Reading a Greasy Helical Surface: A Minibinder for an XRE Family Regulator

The residue to notice first on this target is a methionine: long, flexible and unbranched, it sits on a helix among leucines and offers a binder grease rather than charge. The target is a DNA-binding XRE family transcriptional regulator from Sphingobacterium, and the sequence used here may be one domain of it.

Target sequence: MKIGNTIKGLRKSQGLNQSELSEKAGITQTALSQIEGNKKFPSQNTLEAISAALGVTNAAIYIMSATVDDVPAENRETFKKVYPSLKNMLEELFIS

Starting binder sequence: MKKKKKKKLDKILFVEFFAEALKIIILNMNPNFKEEDVKAYYDPETGKGTLILKDNGKEIFNVVFDATPDGFEKAIKELKKLKKELEKQ

Computed backbone of the complex, before any changes:
């Protein structure tokens, strides 16, 4: 799961630079850059602050960041079949 | 006697993940929808997921789906219909 990619995509879709989002979330720009680069995983409190600043929930970020590797082996074929449609709906709501 | 300690992939049951995603999608279809207006859950006794949307206490959308690829696709189709209907208003 690479939540940094999701956070970066949401930030860019809202026209925010890293300085603006980090200020809104009450974290340093360096911390945000490391999180977006998947070099540092945020604490629960930090993720809540980022999510609130982006106008989404932690759950939305986790769901949009899911990959086939996050899914139990017995569900991977189902995931591959149905998740692209689900993710597209989520992206239409939050990223476009 | 089977004692399998699998590595826990217990972070996400796929049907609960799917139901939560559908809830998030509905909540963001209309800014007037609130968390208390949407229920999304899995019933292990029936093996089915349920998604309900209420408007002023009245149920206006309901889908019950099997935790199968076809059931998940049905739920997505019903949600797309709801989205399209709400966009016409």
């Amino acid at each position: 799961m690479k939540i940094g990619n999701t956070i970066k995509g949401l930030r860019k879709s809202q026209g925010l630079n890293q300085s603006e989002l980090s200020e809104k979330a009450g974290i340093t720009q360096t911390a945000l850059s490391q999180i977006e680069g998947n070099k540092k995983f945020p604490s629960q409190n930090t993720l809540e602050a980022i999510s609130a600043a982006l106008g989404v929930t932690n759950a939305a970020i986790y769901i949009m960041s899911a990959t086939v590797d996050d899914v139990p082996a017995e569900n991977r074929e189902t995931f591959k079949k149905v998740y692209p449609s689900l993710k597209n709906m989520l992206e239409e709501l939050f990223i476009s | 006697m089977k004692k399998k300690k699998k590595k826990k992939l217990d972070k996400i049951l796929f049907v609960e993940f799917f139901a939560e995603a559908l809830k998030i999608i509905i909540l963001n279809m209309n800014p007037n929808f609130k968390e208390e207006d949407v229920k999304a859950y899995y019933d292990p006794e029936t093996g089915k997921g349920t998604l309900i949307l209420k408007d002023n206490g009245k149920e206006i959308f309901n889908v019950v789906f099997d935790a199968t690829p076809d059931g998940f696709e049905k739920a997505i189709k019903e949600l797309k219909k709801l989205k399209k209907e709400l966009e016409k208003q």

That methionine is M89. Around it, target helices present I63, F79, V82, Y83, L86, L90 and L93, with polar N75 and T78 towards one end and acidic E92 near the other. The 89-residue minibinder lays two helices on this surface. Helix 1 brings F14, F17, F18, A21, I24 and I25; helix 2 brings P69, F72, E73, I76, L79, K80 and K83. Structures and binding changes alike are a computational model's predictions, not observations, and whether any of these designs really binds is unknown. Each trial is compared with the incumbent, the best design so far.

1. Could you tell me whether L9K together with F14L improves the affinity of this binder for the target? Both residues are on binder helix 1. L9 has no steady target contact, while F14 packs against target N75, T78, F79 and V82.
Prediction: No, affinity is steady, and the incumbent stays. L14 keeps N75 and T78 but gives up F79 and V82, while binder F18 picks up F79 and Y83. Leucine is smaller but still greasy, which may be why the loss is tolerated; the pair cannot be separated here.

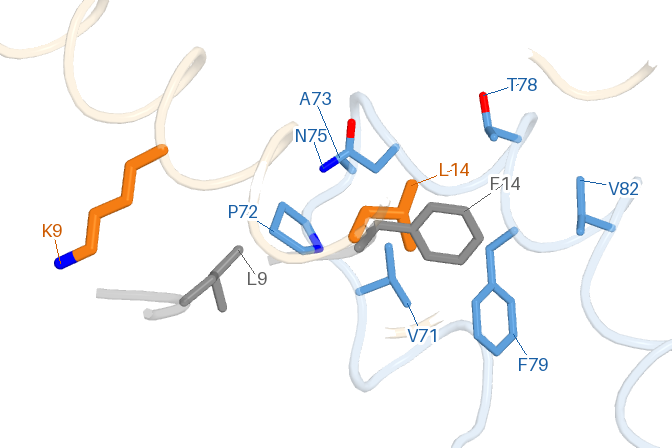
Close-up of L9K and F14L near target N75, T78, F79 and V82, with the old side chains in gray, the new ones in orange and the target's residues in blue. Throughout, dashed lines are the polar contacts of just the one model drawn; the text counts only contacts that most of the models share.

2. Sort F18->W into one of three bins: stronger binder, weaker binder, or no change. F18, on binder helix 1, lies against target V82 and L86.
Prediction: Weaker binder, by a large margin, so F18 stays. The model no longer places the binder with confidence, leaving no reliable contacts to read. Tryptophan is aromatic too but bulkier, so a likely reason is that this spot lacks room for it.

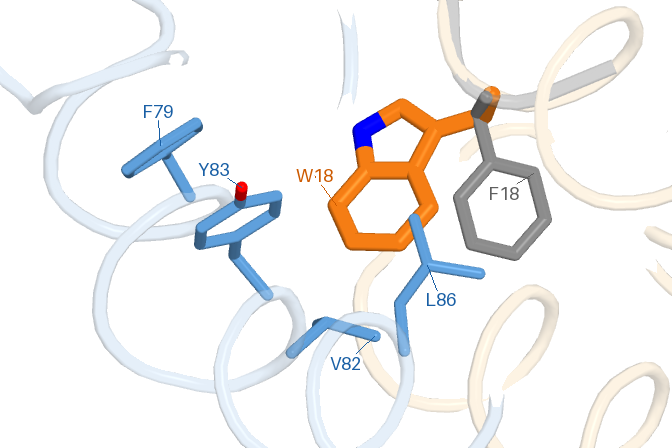
Close-up of F18->W, with target F79, V82, Y83 and L86.

3. Is E73->L deleterious to binding of the target? E73, on binder helix 2, rests its acidic side chain against target V82.
Prediction: No; it is advantageous, and the substitution is carried forward. L73 still meets V82, and nearby binder P69 now touches target K81. A greasy side chain probably suits valine better than a charged one does.

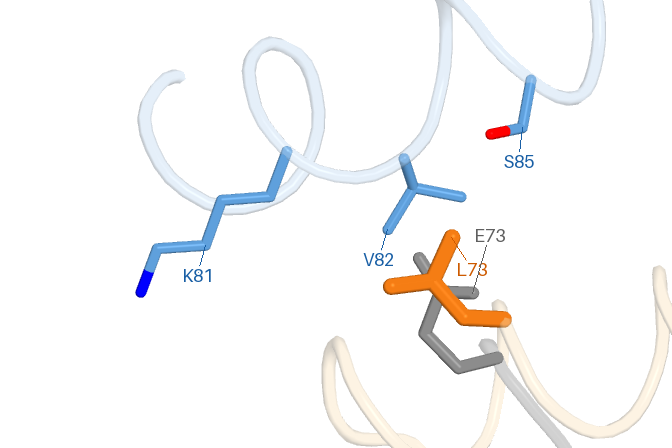
Close-up of E73->L, with target K81, V82 and S85.

4. Is K80->M likely to be harmful to binding? K80, on binder helix 2, packs along target M89.
Prediction: Yes, likely harmful, so K80 stays. M80 still packs against M89, though binder F17 loses its contact with target F79. The contact at the site itself survives, so the lost positive charge may matter more than the lost grease gained in exchange would suggest.

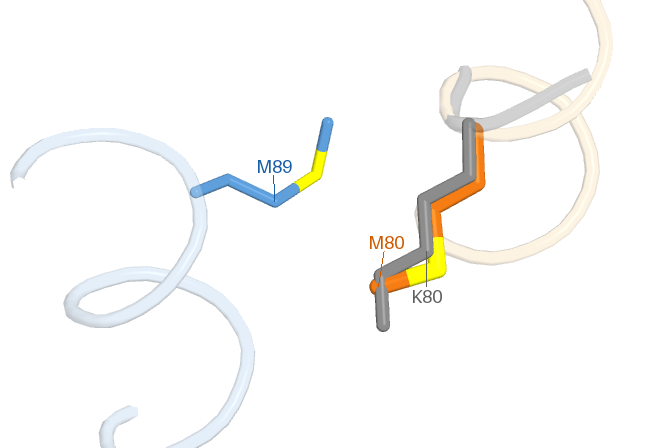
Close-up of K80->M beside target M89.

5. Does F72->W improve the binder's affinity for the target? F72, on binder helix 2, covers target T78 and V82.
Prediction: No, affinity is steady, and the incumbent is kept. W72 holds V82 but lets go of T78, while binder F14 gains target V71. Both side chains are large and aromatic, which may explain why the exchange costs so little.

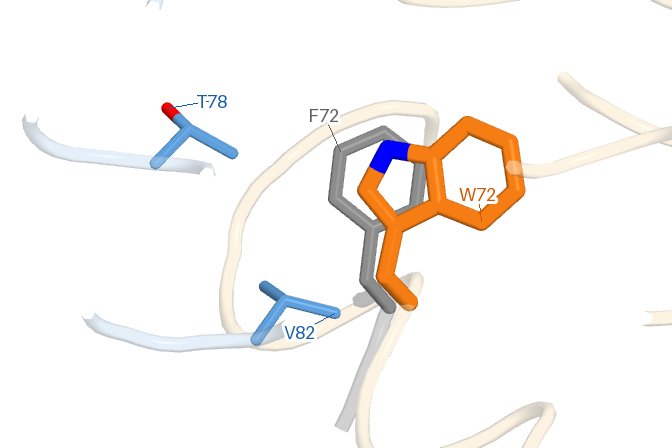
Close-up of F72->W, with target T78 and V82.

6. Stronger binder, weaker binder, or no change: where does M29->V belong? M29 lies near the end of binder helix 1 and only grazes target M89.
Prediction: Weaker binder, so M29 remains. V29 makes an equally light contact, now with target L93 instead. Valine is shorter, which may limit its reach, but contacts this slight explain the drop only weakly.

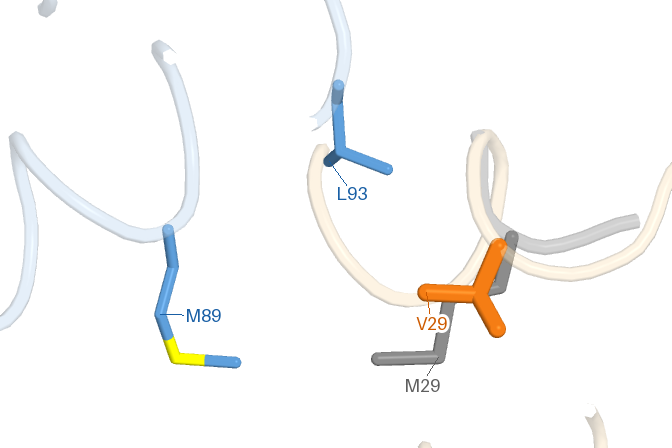
Close-up of M29->V, with target M89 and L93.

7. Is F14->Y deleterious to binding of the target? In the incumbent, F14 on binder helix 1 packs against target N75, T78 and F79.
Prediction: Yes, deleterious, and severely so; F14 stays. Y14 keeps N75 and T78 but loses F79. The substitution adds little except a polar hydroxyl, so the likely cost is placing that group where a purely greasy side chain had been.

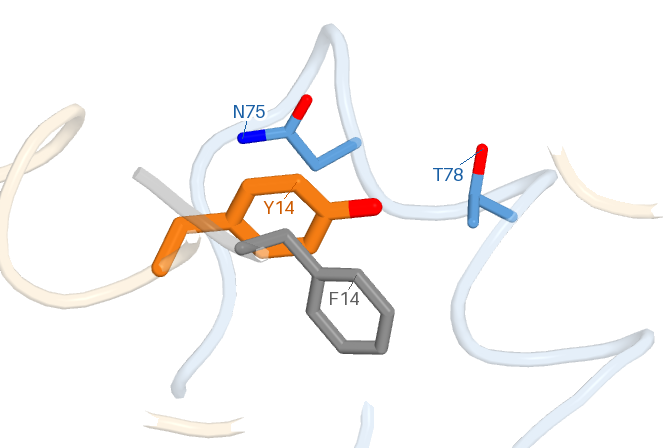
Close-up of F14->Y near target N75 and T78, with the old binder laid onto the new pose.

8. Is L79->S likely to be harmful to binding? L79, on binder helix 2, packs against target M89.
Prediction: Yes, likely harmful, and the predicted loss is large; L79 is retained. The model cannot settle on a trustworthy placement for the variant. Serine is small and polar, so it probably cannot replace the greasy cover leucine gives M89.

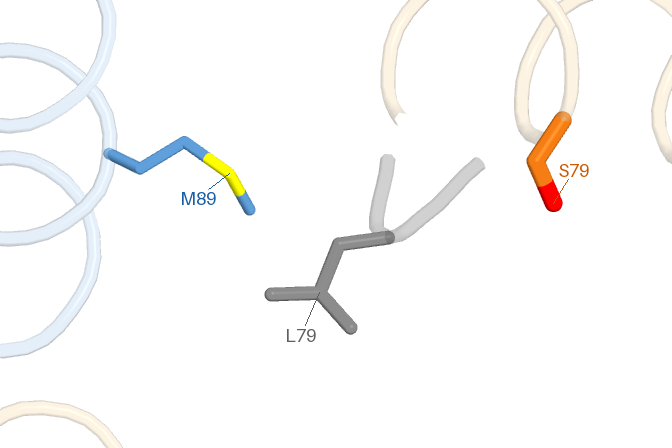
Close-up of L79->S at target M89, with the variant laid onto the earlier design's pose.

9. Would D10->I improve the affinity of this binder for the target? D10, early in binder helix 1, just brushes target P72.
Prediction: No, affinity is steady, and D10 stays. I10 packs against target D70 and V71, and binder L9 reaches I63. These added contacts bring no predicted gain, and the contacts do not show what offsets them.

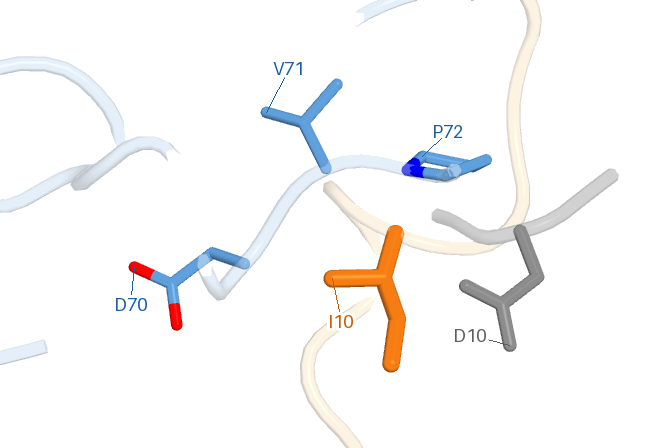
Close-up of D10->I, with target D70, V71 and P72.

10. Into which bin does K83->L fall: stronger binder, weaker binder, or no change? K83, on binder helix 2, lightly touches target M89, E92 and L93.
Prediction: Weaker binder, with a large drop, so K83 is kept. L83 only skims M89, although binder M29 now packs against L93. Losing a positive charge close to acidic E92 is the likeliest cost.

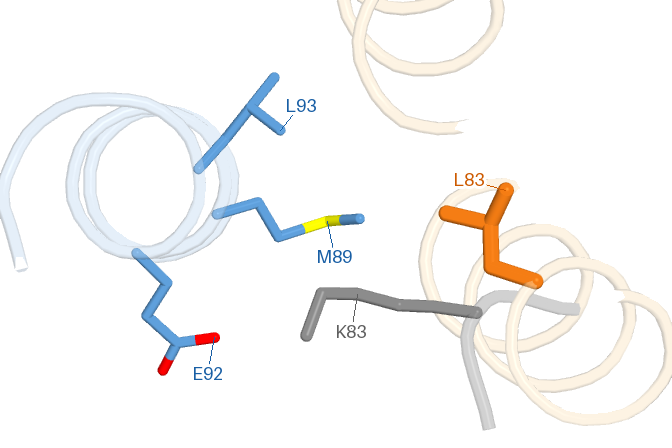
Close-up of K83->L, with target M89, E92 and L93.

11. Is A19->L deleterious to binding of the target? A19 is on binder helix 1 and has no steady contact with the target.
Prediction: No; it is advantageous, and L19 joins the incumbent. The new leucine has no steady target contact either. Elsewhere, binder F14 gains V71, and F18 gains F79 and Y83. Any benefit must therefore be indirect, and the contacts do not say how it arises.

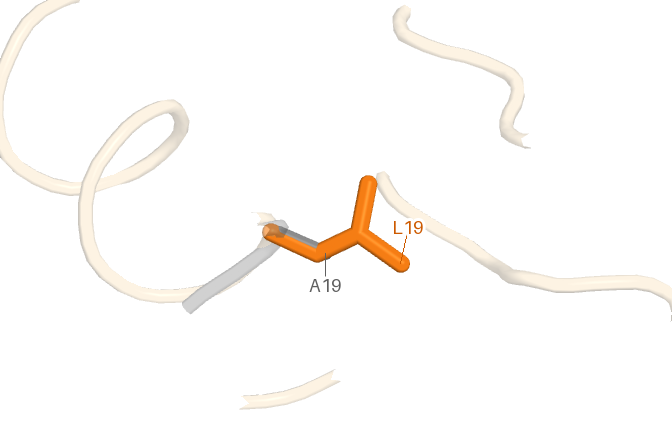
Close-up of A19->L, where no target residue is close enough to be drawn.

12. Is K80->L likely to be harmful to binding? K80 on binder helix 2 still packs against target M89.
Prediction: Yes, likely harmful, so the lysine stays. L80 keeps M89. Binder K7 gains target E74 and the backbone of D10 gains a hydrogen bond to N75, but F18 loses F79 and Y83, and L22 loses L86. As with methionine here, the positive charge is gone while the M89 contact remains, so the charge is again the likelier loss.

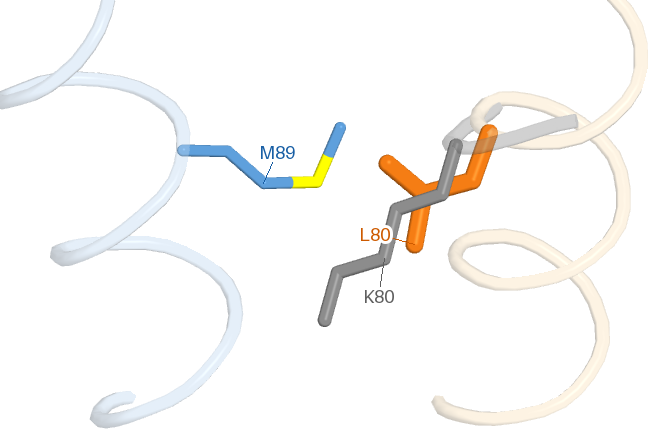
Close-up of K80->L beside target M89.

13. Can L22->M raise the affinity of this binder for the target? L22, on binder helix 1, packs against target L86.
Prediction: Yes, affinity improves, and M22 is carried forward. Yet M22 touches L86 only lightly, less than the leucine did. Both side chains are greasy and similar in size, and the contacts leave the gain unexplained.

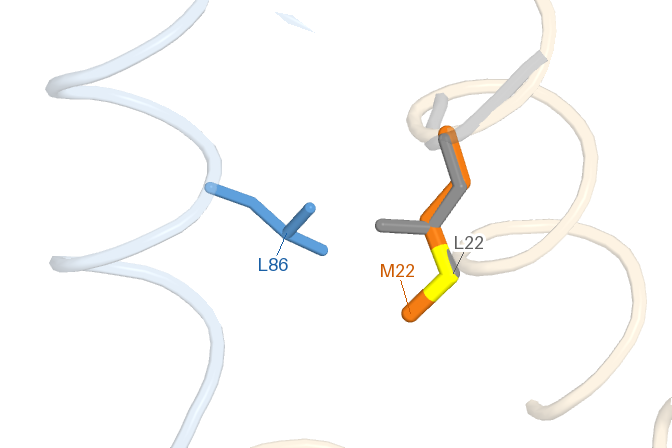
Close-up of L22->M beside target L86.

14. Sort A21->D: stronger binder, weaker binder, or no change? A21, on binder helix 1, sits against target I63 and L86.
Prediction: Weaker binder, and by a wide margin; A21 stays. No dependable placement of the binder emerges. An acidic side chain facing isoleucine and leucine is a poor chemical match, which probably accounts for the loss.

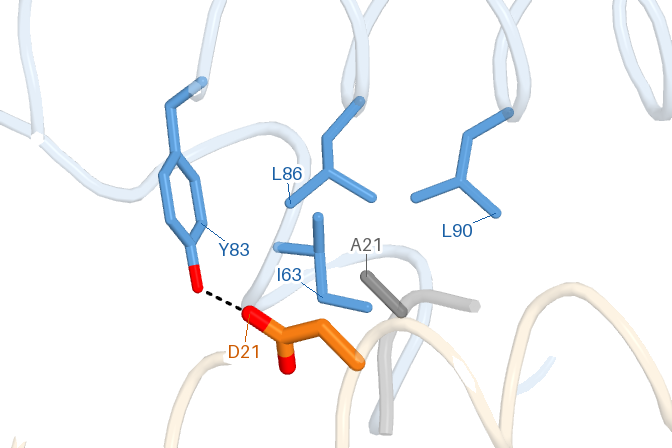
Close-up of A21->D, with target I63, Y83, L86 and L90.

15. Is K11->Y deleterious to binding of the target? K11, on binder helix 1, makes a slight contact with target N75.
Prediction: No, it is neutral, and K11 remains. Y11 touches N75 just as lightly. Binder F18 loses F79 and A21 loses L86, without a predicted penalty. With so little contact before or after, this position probably has little influence.

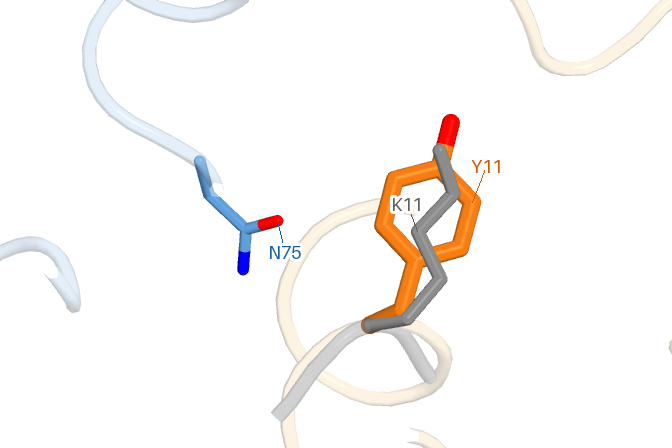
Close-up of K11->Y beside target N75.

16. Is F18->Y likely to be harmful to binding? F18 now packs against target F79, V82, Y83 and L86.
Prediction: No, likely neutral, so the incumbent keeps F18. Y18 packs on T78, V82 and L86, and its side chain hydrogen-bonds to the backbone of F79. Contacts are lost elsewhere: D10 with P72, N28 with L93, and F72 with T78. The new hydrogen bond may offset some of what is lost.

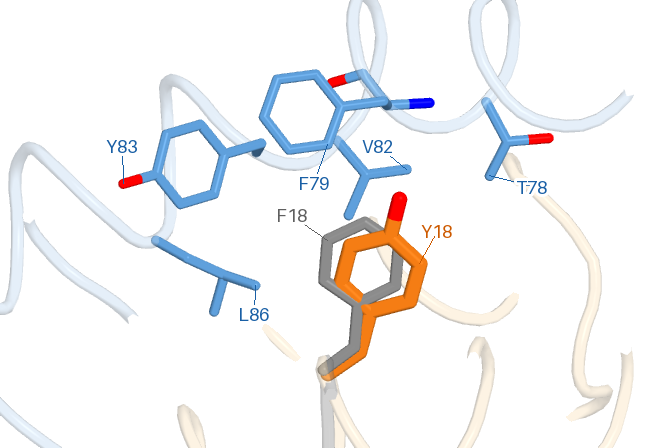
Close-up of F18->Y, with target T78, F79, V82, Y83 and L86.

17. Do F14->L and G49->A together improve the binder's affinity for the target? F14, on helix 1, packs against target V71, N75, T78 and F79; G49, on the binder's second strand, has no steady target contact.
Prediction: Yes, affinity improves, and both substitutions are carried forward. L14 keeps N75 and T78, and A49 still lacks a steady contact. The backbone of D10 hydrogen-bonds to N75 and F18 gains T78, while F17 loses F79, A21 loses I63 and N28 loses L93. Leucine keeps position 14 greasy, but no trial isolates either substitution, so the credit stays shared.

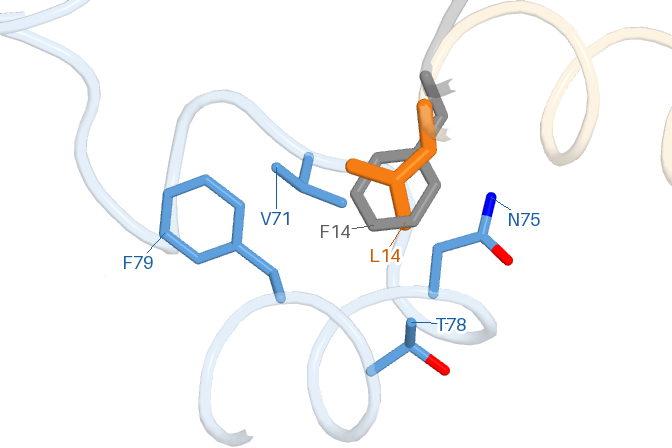
Close-up of F14->L, with target V71, N75, T78 and F79.

18. Stronger binder, weaker binder, or no change: how does F18->Y sort in this new incumbent? F18 packs against target T78, F79, V82, Y83 and L86.
Prediction: Weaker binder, so F18 stays. Y18 keeps only V82 and L86. A21 regains I63, but the D10 backbone loses its hydrogen bond to N75 and L14 loses T78. This time tyrosine shows no hydrogen bond to F79, so its added polarity probably goes uncompensated.

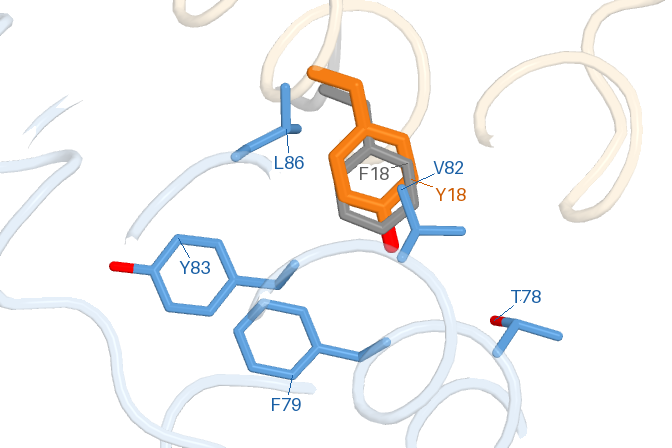
Close-up of F18->Y in the later design, with target T78, F79, V82, Y83 and L86.

The best design overall is the one from trial 17, carrying F14->L, A19->L, L22->M, G49->A and E73->L. It is predicted to bind far better than the start, with a confidently modelled interface.

Final binder sequence: MKKKKKKKLDKILLVEFFLEAMKIIILNMNPNFKEEDVKAYYDPETGKATLILKDNGKEIFNVVFDATPDGFLKAIKELKKLKKELEKQ

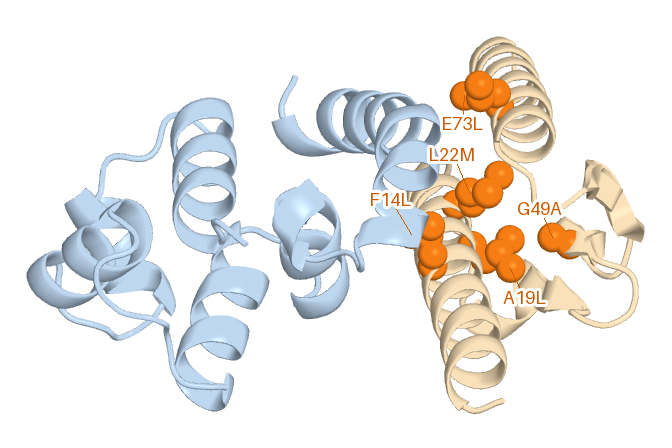
The whole final complex, with the target in pale blue, the binder in pale orange and the side chains that differ from the start as orange spheres.

What this target wants from a binder, as far as the predictions favor, is a greasy face with a few well-placed charges. Position 18 carries much of the interface, across T78, F79, V82, Y83 and L86, and phenylalanine is the safest choice: tryptophan is predicted to fail badly, and tyrosine ranges from neutral to harmful depending on the rest of the design. Position 14, over N75 and T78, accepts leucine in the two combinations tried, but not tyrosine.

Position 21 should stay small and uncharged against L86, and position 79 should stay greasy against M89. Leucine is favored at 73, beside V82, while 72 takes either phenylalanine or tryptophan. F17, I24 and I25 also cover greasy target residues in the final model, but no trial tests them.

Grease is not the answer everywhere. Lysine is favored at 80, beside M89, and at 83, near E92, where uncharged replacements are predicted to weaken binding. Avoid acids or small polar groups against the greasy core, and extra bulk at position 18. Finally, the gains with A19->L and L22->M come without better direct contacts, so a position that barely meets the target can still be worth testing.